# Reshaping a minibinder against a bacterial steroid delta-isomerase

The starting design is a 76-residue helical minibinder set against a bacterial steroid delta-isomerase. All structures and changes in binding described here are computed, not measured.

Target sequence: MIFKNGEGFKPDEIIQNTPQDLAQIQLNAYNAKDIESFLAVYSNDVEVYEFPDKLLYKGIEKMRETYQPFFKSSPELHCKLVNRIVNGNYVIDQELITGNPRKPEINATAMYEVDGGLIKKIWFLKLP

Starting binder: MELSEKEQRILDVLKENFPDDPELLEDAVKIIRDPGLDLLKKVNRITDLDDEIAENSFEVFFDILEEEYGEDFFDR

This is the structural model for those sequences.
């Protein structure tokens, strides 16, 4: 039996990732350039926006097509988490990215909406 | 053949970097001629043809993709 008497296998022993866990998992995968671990926290129908409402693309396949070659070509890529805000099913990450092949330093802000244990939507705040 | 300027640049960099591999170029042309693929998919499929393509052609491919999709396409 799970915990022999139902106690050792409580629902919290099969705990779904929290919203901040999901944000951290994809950040760690990003820094490892690990496309499969990166994609694993996103829903199949994930929507990616430029804040506030410009849809950039939808779907896990388009996300793979975007990130897989980028990771492969960016061996020095590193995204430092500067601050994180967690509010319910939303996570907002302030990030400093270095090692991008095109720009020496990028300040980025991303907001994640989580549902059903997966990231369903991302908004990127575009800064000048 | 009616290749866009961006598609011709992809083929040109492959000719430069793989001068002794005509089969690679033939395979790349088949991908470029597929009307069901947008530019991102064409670049990705071509990159998959050989592990060295990403290593030696990525700057041209990044230029092409940023011109098509925006200068911040690879920001995050």
């Amino acid at each position: 039996m799970i915990f022999k008497n139902g106690e050792g296998f409580k629902p919290d022993e099969i705990i779904q990732n929290t919203p901040q866990d999901l944000a951290q998992i994809q950040l760690n995968a990003y820094n490892a350039k690990d496309i499969e671990s990166f994609l694993a926290v996103y829903s199949n129908d994930v929507e990616v926006y430029e804040f506030p409402d410009k849809l950039l693309y939808k779907g896990i396949e388009k996300m793979r097509e975007t990130y897989q070659p980028f990771f492969k070509s960016s061996p020095e890529l590193h995204c430092k988490l500067v601050n994180r805000i967690v509010n319910g099913n939303y996570v907002i990450d302030q990030e400093l990215i270095t090692g991008n092949p095109r720009k020496p330093e990028i300040n980025a802000t991303a907001m994640y909406e989580v549902d059903g244990g997966l990231i369903k939507k991302i908004w990127f705040l575009k800064l000048p | 053949m009616e290749l866009s300027e961006k598609e011709q640049r992809i083929l040109d960099v492959l000719k430069e970097n793989f001068p002794d591999d005509p089969e690679l170029l033939e395979d790349a042309v088949k991908i470029i001629r597929d009307p069901g693929l947008d530019l991102l998919k064409k670049v990705n499929r071509i990159t998959d043809l050989d592990d060295e393509i990403a290593e030696n052609s990525f700057e041209v491919f990044f230029d092409i993709l940023e011109e098509e999709y925006g200068e911040d396409f690879f920001d995050r």

The binder's third helix lies along a target helix, with Leu40, Lys41, Asn44 and Arg45 gathered around target Glu65. From its fifth helix, Phe62, Asp63 and Glu66 meet the target loop bearing Arg102. The binder's tail, Asp72 to Arg76, runs across the target surface. Its terminal arginine forms a salt bridge with target Glu95, hydrogen-bonds to target Gln26, Tyr112 and Tyr67, and rests against target Tyr30, Ile97 and Phe124.

## Design 1: F61I

F61I is predicted to make the binder grip the target better. Neither phenylalanine nor isoleucine holds a lasting target contact from this position in helix 5, so the effect is probably indirect, perhaps through the binder's own packing. Elsewhere, binder Lys41 gains a salt bridge to target Glu65 and binder Asp48 a hydrogen bond to target Gln68, while binder Asn44 gives up a hydrogen bond to target Glu65. F61I is carried forward.

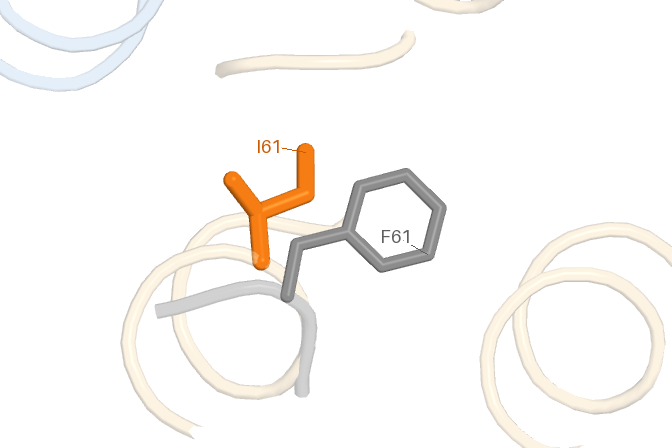
F61I, with the old side chain in gray and the new in orange; target residues, otherwise blue, are too distant to be drawn. In every panel, a dashed line is a polar contact in that particular model; a bond that most other predictions lack is treated as absent in the text.

## Design 2: D48A+R76F

D48A+R76F greatly weakens predicted binding, and the binder can no longer be placed reliably. Alanine cannot reproduce the polar links from binder Asp48 to target Gln68 and Lys72. Phenylalanine might suit the hydrophobic neighbours of binder Arg76, but it offers target Glu95 no charge. Either loss could be responsible, and the pair is dropped.

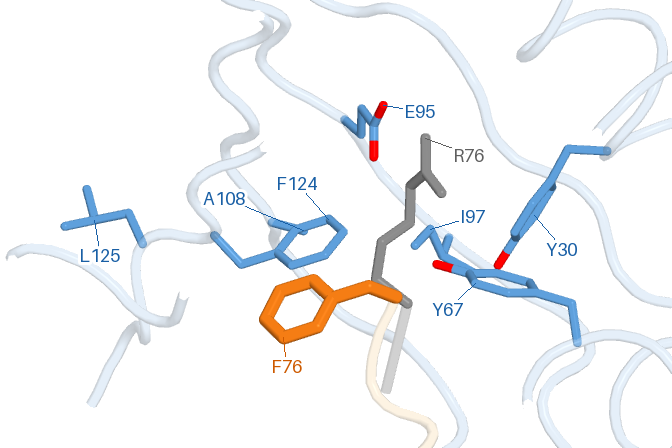
R76F among target Tyr30, Tyr67, Glu95, Ile97 and Phe124.

## Design 3: E71R+R76H

With E71R+R76H in place, modelled binding is far weaker than for the running best, and no dependable complex emerges. Binder Glu71 only grazes target Lys103, though an arginine there could repel it. Histidine at binder position 76 is shorter than arginine and mostly neutral, so it probably cannot sustain the salt bridge to target Glu95. Neither replacement is kept.

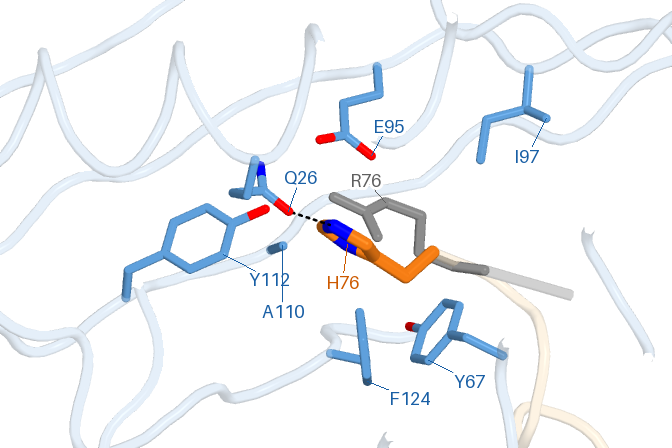
R76H with target Gln26, Glu95, Tyr112 and Phe124.

## Design 4: N44H

Under N44H, predicted affinity holds steady. Binder Asn44 hydrogen-bonds to the backbone of target Glu65 and touches target Pro69. Histidine bonds to target Gln68 instead and spreads over more of that helix, reaching Arg64. Meanwhile binder Asp48 loses its own bond to target Gln68, so gains and losses may cancel. Design 1 remains the running best.

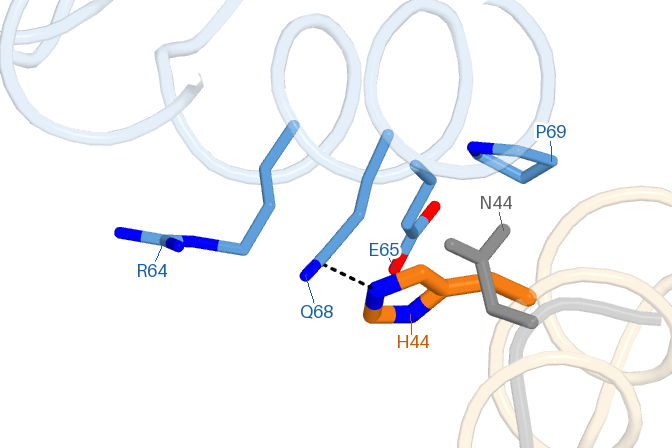
N44H beside target Arg64, Glu65, Gln68 and Pro69.

## Design 5: R45E+F58M

Carrying R45E+F58M, the modelled complex appears more stable than the running best. Binder Arg45 has by now no persistent target contact, and glutamate makes none either. Binder Met58 keeps the phenylalanine's contact with target Ser73 but lets go of target Pro101.

Among the surrounding shifts, binder Leu40 reaches target Thr66, and binder Asn44 trades its hydrogen bond to the target backbone for one to target Gln68. This resettling may explain the gain, though neither replacement can be credited alone. Both are carried forward.

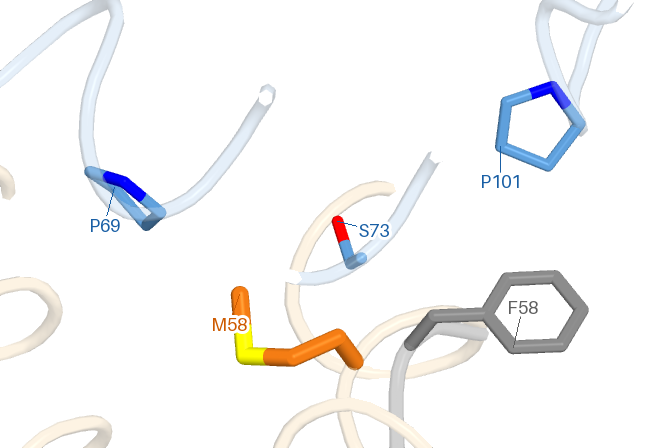
F58M near target Pro69, Ser73 and Pro101.

## Design 6: D48E+I64V

D48E+I64V is expected to make the binder hold the target more tightly. In the running best, binder Asp48 pairs only with target Lys72. Glutamate, a methylene longer, keeps that salt bridge and also hydrogen-bonds to target Gln68, while binder Asp51 gains a bridge to the same lysine. Binder position 64 stays off the interface. The extra reach is the likelier explanation, but it is not tested alone. Both replacements are kept.

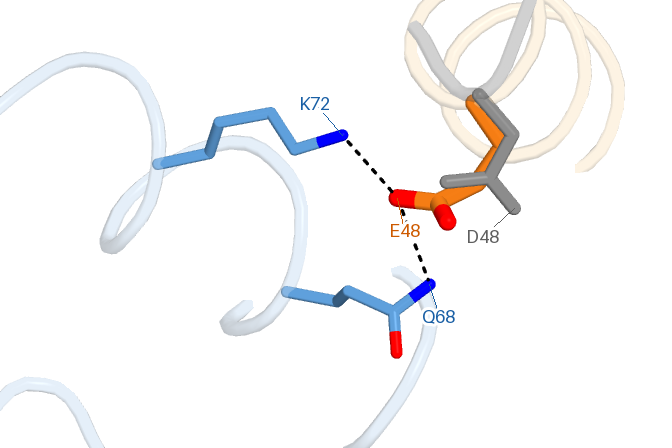
D48E with target Gln68 and Lys72.

## Design 7: L14I+E59D

L14I+E59D leaves predicted binding essentially unchanged. Binder position 14, in helix 1, has no stable target contact with either side chain, and either acid at binder position 59 merely brushes target Arg102. These conservative replacements seem to disturb little, and Design 6 stays the running best.

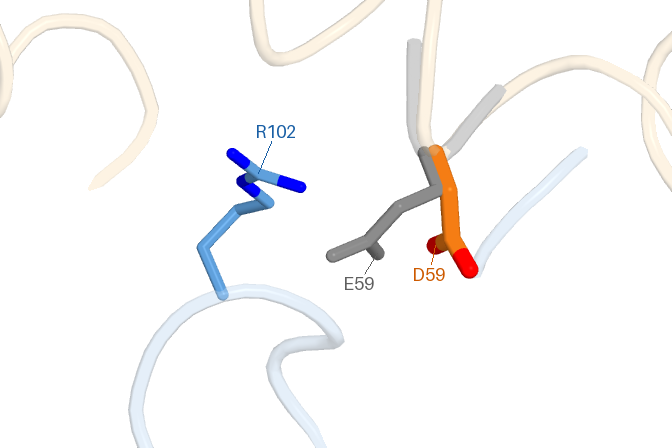
E59D next to target Arg102.

## Design 8: D72Y+R76Q

With D72Y+R76Q in place, computed binding is much weaker than for the running best, and the binder's placement becomes uncertain. The replacements remove the charges by which binder Asp72 pairs with target Lys126 and binder Arg76 with target Glu95. Both new side chains can hydrogen-bond, but that is apparently not enough to anchor the tail. The pair is discarded.

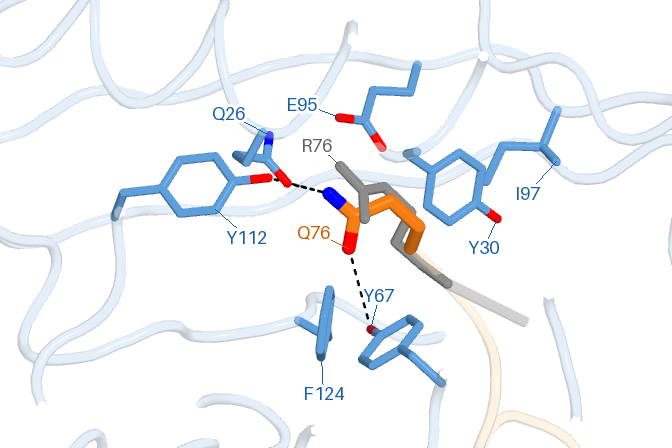
R76Q among target Gln26, Tyr30, Glu95 and Tyr112.

## Design 9: K41R+T47V

Under K41R+T47V, predicted affinity falls sharply. In binder helix 3, Arg41 preserves the lysine's packing and salt bridge with target Glu65. Binder Val47 still touches target Pro69, but the threonine's backbone hydrogen bond with target Lys72 is gone, as is the bond from binder Asn44 to target Gln68. Those losses may contribute, though they hardly explain so large a drop. Neither replacement is retained.

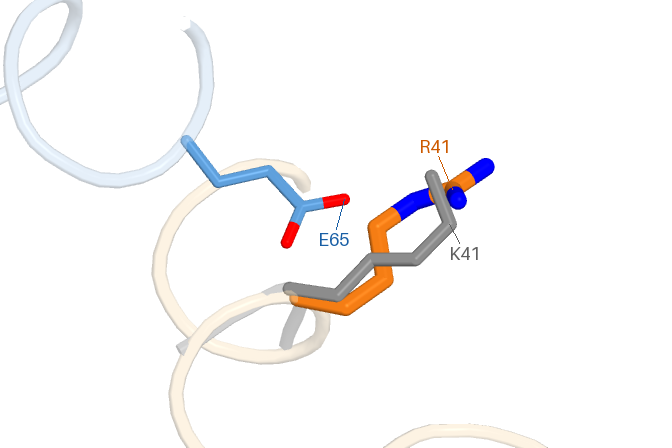
K41R beside target Glu65.

## Design 10: V13D+L37Y

Carrying V13D+L37Y, the computed complex appears more stable than the running best. Binder position 13 is in helix 1 and position 37 in the loop before helix 3, and neither engages the target consistently before or after. An unfavorable approach between binder Asp72 and target Glu50 disappears, but so does some packing against target Pro69 and Ser73. The contacts give no clear reason for the gain. Both replacements go forward.

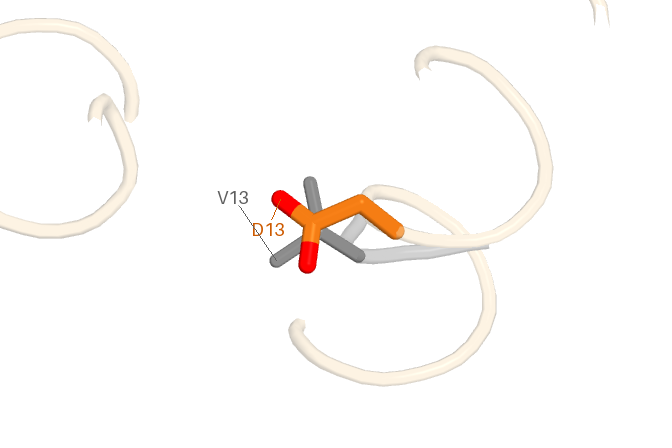
V13D, with no target residue near enough to be drawn.

## Design 11: L40F

L40F is predicted to make the binder bind far worse. Binder Leu40 sits against target Glu65 and Thr66, and phenylalanine keeps those contacts while adding target Lys62. However, binder Lys41 stops packing against target Glu65, and binder Asn44 loses its hydrogen bond to target Gln68. The larger ring probably disturbs the seating of helix 3, so leucine stays.

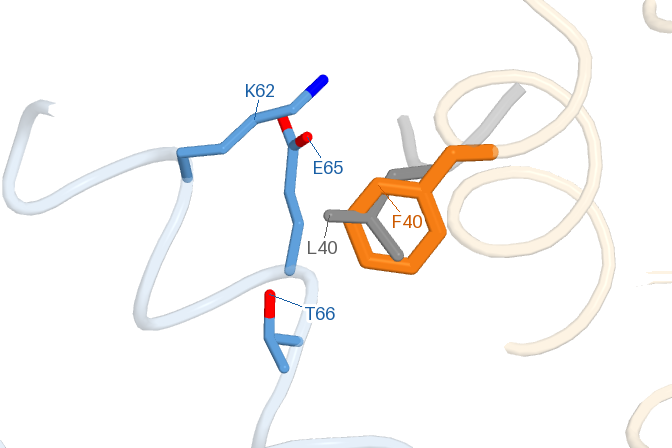
L40F against target Lys62, Glu65 and Thr66.

## Design 12: L40Y+F73K

L40Y+F73K severely weakens modelled binding, leaving no trustworthy arrangement of the partners. Tyrosine again puts a ring at binder position 40. In the binder's tail, lysine replaces the aromatic face that Phe73 presents to target Tyr57 and Thr66 with a flexible, charged chain. Both plausibly hurt, and neither is kept.

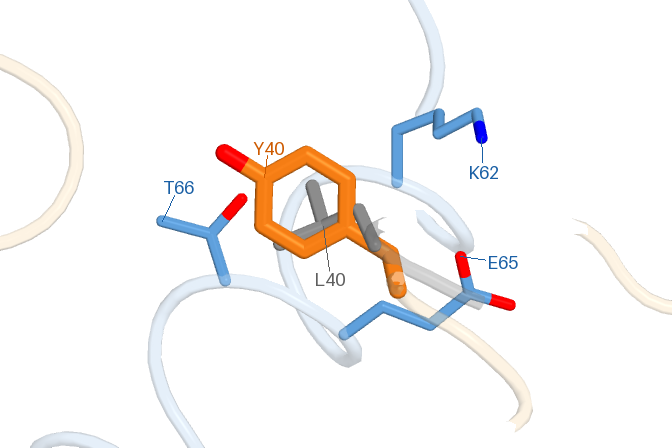
L40Y with target Lys62, Glu65 and Thr66.

## Design 13: N44S+E48D

With N44S+E48D in place, predicted binding is far weaker than for the running best. Both binder side chains become shorter. Ser44 still touches target Glu65 and Asp48 still pairs with target Lys72, but neither hydrogen-bonds to target Gln68 as its predecessor does. This suggests that reach matters here as well as polarity. The longer residues remain.

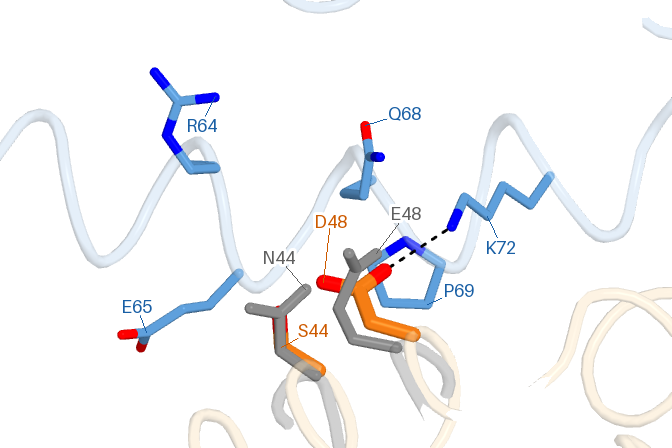
N44S+E48D facing target Glu65, Gln68, Pro69 and Lys72.

## Design 14: N44S+D75S

Under N44S+D75S, computed affinity drops steeply, and the complex is too uncertain to read new contacts from. Serine at binder position 44 probably falls short of target Gln68 again. Binder Asp75 normally lies against target Lys103 and Ile106 and forms a salt bridge with the lysine, which serine cannot do. The effects cannot be separated, and the pair is dropped.

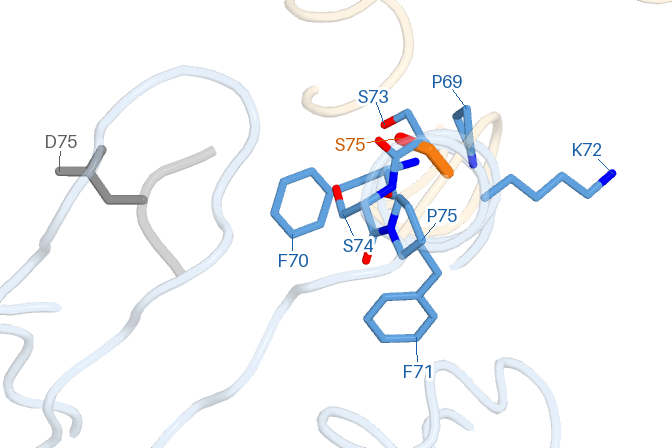
D75S, with the variant laid onto the earlier design's pose and target residues Pro69 through Pro75 drawn.

## Design 15: N44Y+V64A

Carrying N44Y+V64A, the predicted complex appears far less stable than the running best, with no well-defined binding geometry. Binder position 44 tolerates histidine in Design 4, but tyrosine may be too long to fit beside target Glu65 and bond to target Gln68. Binder Val64 lies off the interface, where alanine could loosen the binder's own packing. Neither replacement goes forward.

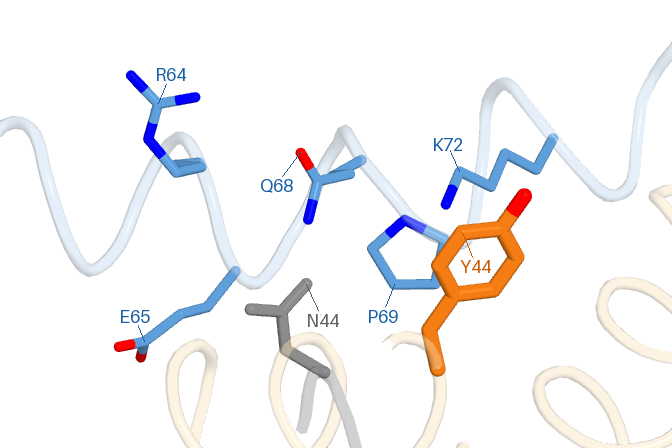
N44Y, laid onto the earlier design's pose, near target Arg64, Glu65, Gln68 and Pro69.

## Design 16: E48Y+R76Y

E48Y+R76Y is expected to make the binder bind less well. Binder Tyr48 leans on target Gln68 without the glutamate's hydrogen bond or its salt bridge to target Lys72. Binder Tyr76 retains a backbone hydrogen bond with target Tyr67 and contact with target Phe124, but loses the arginine's links to target Gln26, Tyr30, Glu95, Ile97 and Tyr112. Aromatic packing seems a poor exchange for these networks, and the running best stands.

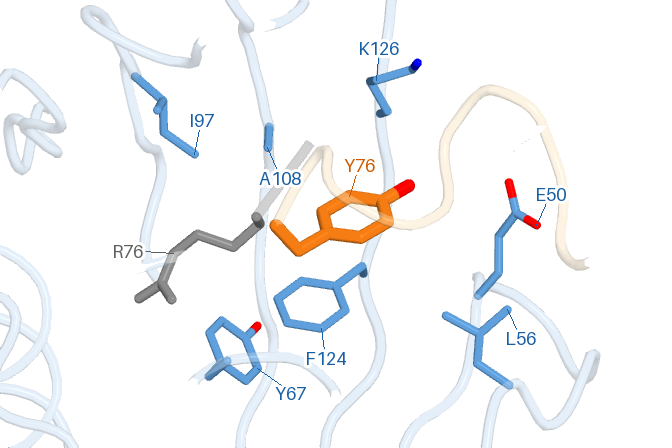
R76Y among target Leu56, Tyr67, Ile97 and Phe124.

## Design 17: A54V+R76M

A54V+R76M weakens predicted binding by a wide margin, and the binder finds no convincing position. Methionine mimics the aliphatic stem of binder Arg76 but lacks the charged head suited to target Glu95. In binder helix 4, valine adds bulk where Ala54 meets target Lys72. Losing arginine is the more obvious suspect, though it is not isolated. Both replacements are discarded.

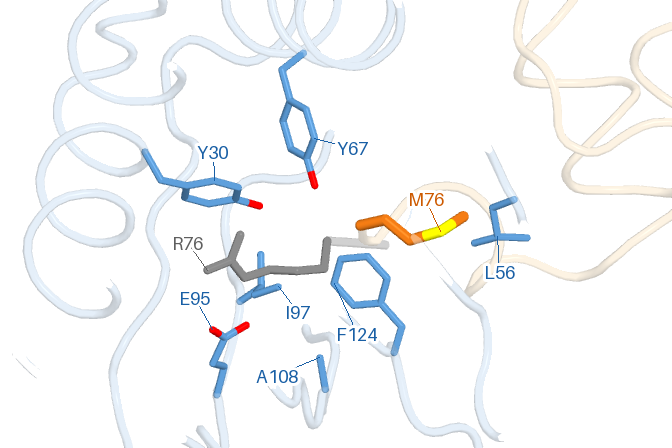
R76M with target Tyr30, Tyr67, Glu95, Ile97 and Phe124.

## Design 18: D51E

With D51E in place, modelled binding is weaker than for the running best. Binder Asp51, in helix 4, forms a salt bridge with target Lys72, whereas glutamate finds no lasting partner. A new bridge from binder Lys41 to target Glu61 apparently does not compensate. The added length probably misplaces the carboxylate, so aspartate stays.

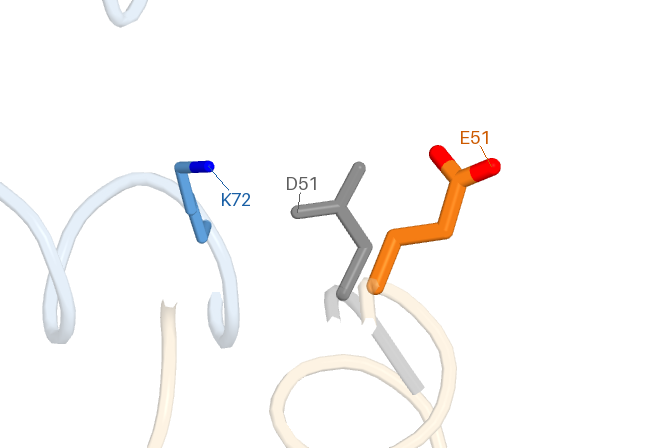
D51E near target Lys72.

## Design 19: A54H+F74V

Under A54H+F74V, predicted affinity goes down a long way. Binder Val74 preserves the backbone hydrogen bond with target Asn100 but loses the ring's packing against target Thr66 and Phe70. Binder His54 touches target Ser73 as well as Lys72, while binder Asp51 loses its bridge to that lysine. An underfilled hydrophobic contact and crowding near the lysine could both contribute. Neither replacement is kept.

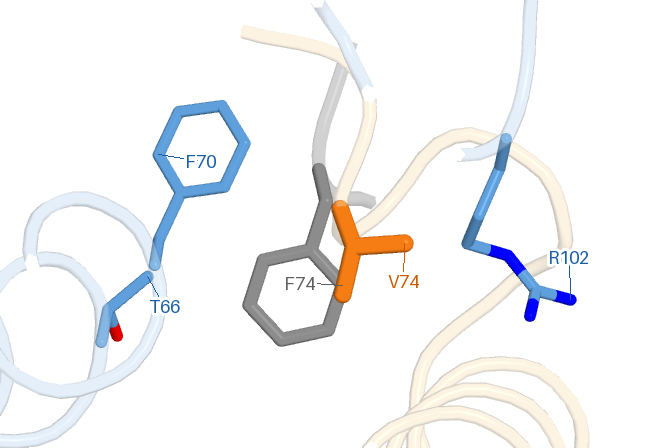
F74V with target Thr66, Phe70 and Arg102.

## The resulting binder

The overall best is Design 10, which carries V13D+L37Y+R45E+D48E+F58M+F61I+I64V. It is predicted to bind far better than the starting design, and its interface is modelled with confidence.

Final binder: MELSEKEQRILDDLKENFPDDPELLEDAVKIIRDPGYDLLKKVNEITELDDEIAENSMEVIFDVLEEEYGEDFFDR

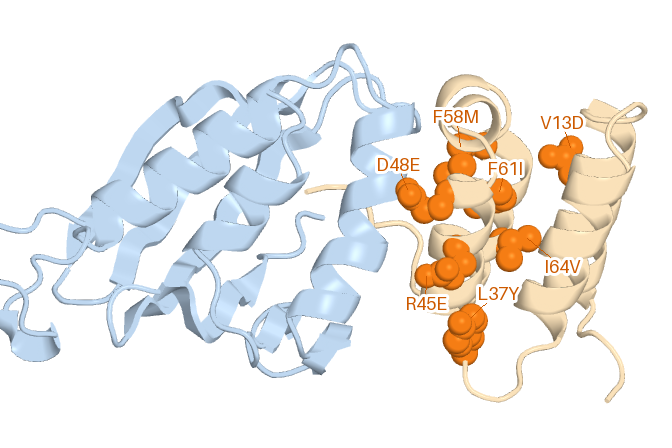
The whole final complex, with the target pale blue, the binder pale orange and side chains that differ from the start as orange spheres.

## What this target wants from a binder

The predictions favor a binder tail ending in Arg76, whose length, charge and hydrogen-bond donors suit target Glu95, Gln26 and Tyr112 and the hydrophobic residues around them. Every design that replaces it is predicted to bind worse, although each also carries a second replacement. With the same caveat, they favor aromatic binder Phe73 and Phe74 against target Tyr57, Thr66 and Phe70, and acidic binder Asp72 and Asp75 near target Lys103 and Lys126.

Along the target helix, they favor closely matched side-chain sizes. On the binder that means Leu40 against target Thr66, Asn44 and Glu48 reaching target Gln68, and Glu48 and the shorter Asp51 pairing with target Lys72. Binder Lys41 and Thr47 are best left alone, since changing them together is costly. Binder Phe62, Asp63 and Glu66 supply a ring and negative charge around target Arg102, though none is varied.

The predictions argue against a ring at binder position 40, shortening positions 44 and 48 together, lengthening position 51, and stripping the tail of its charges or rings. Every computed gain includes a replacement with no lasting target contact, so positions outside the interface deserve attention once these anchors are in place.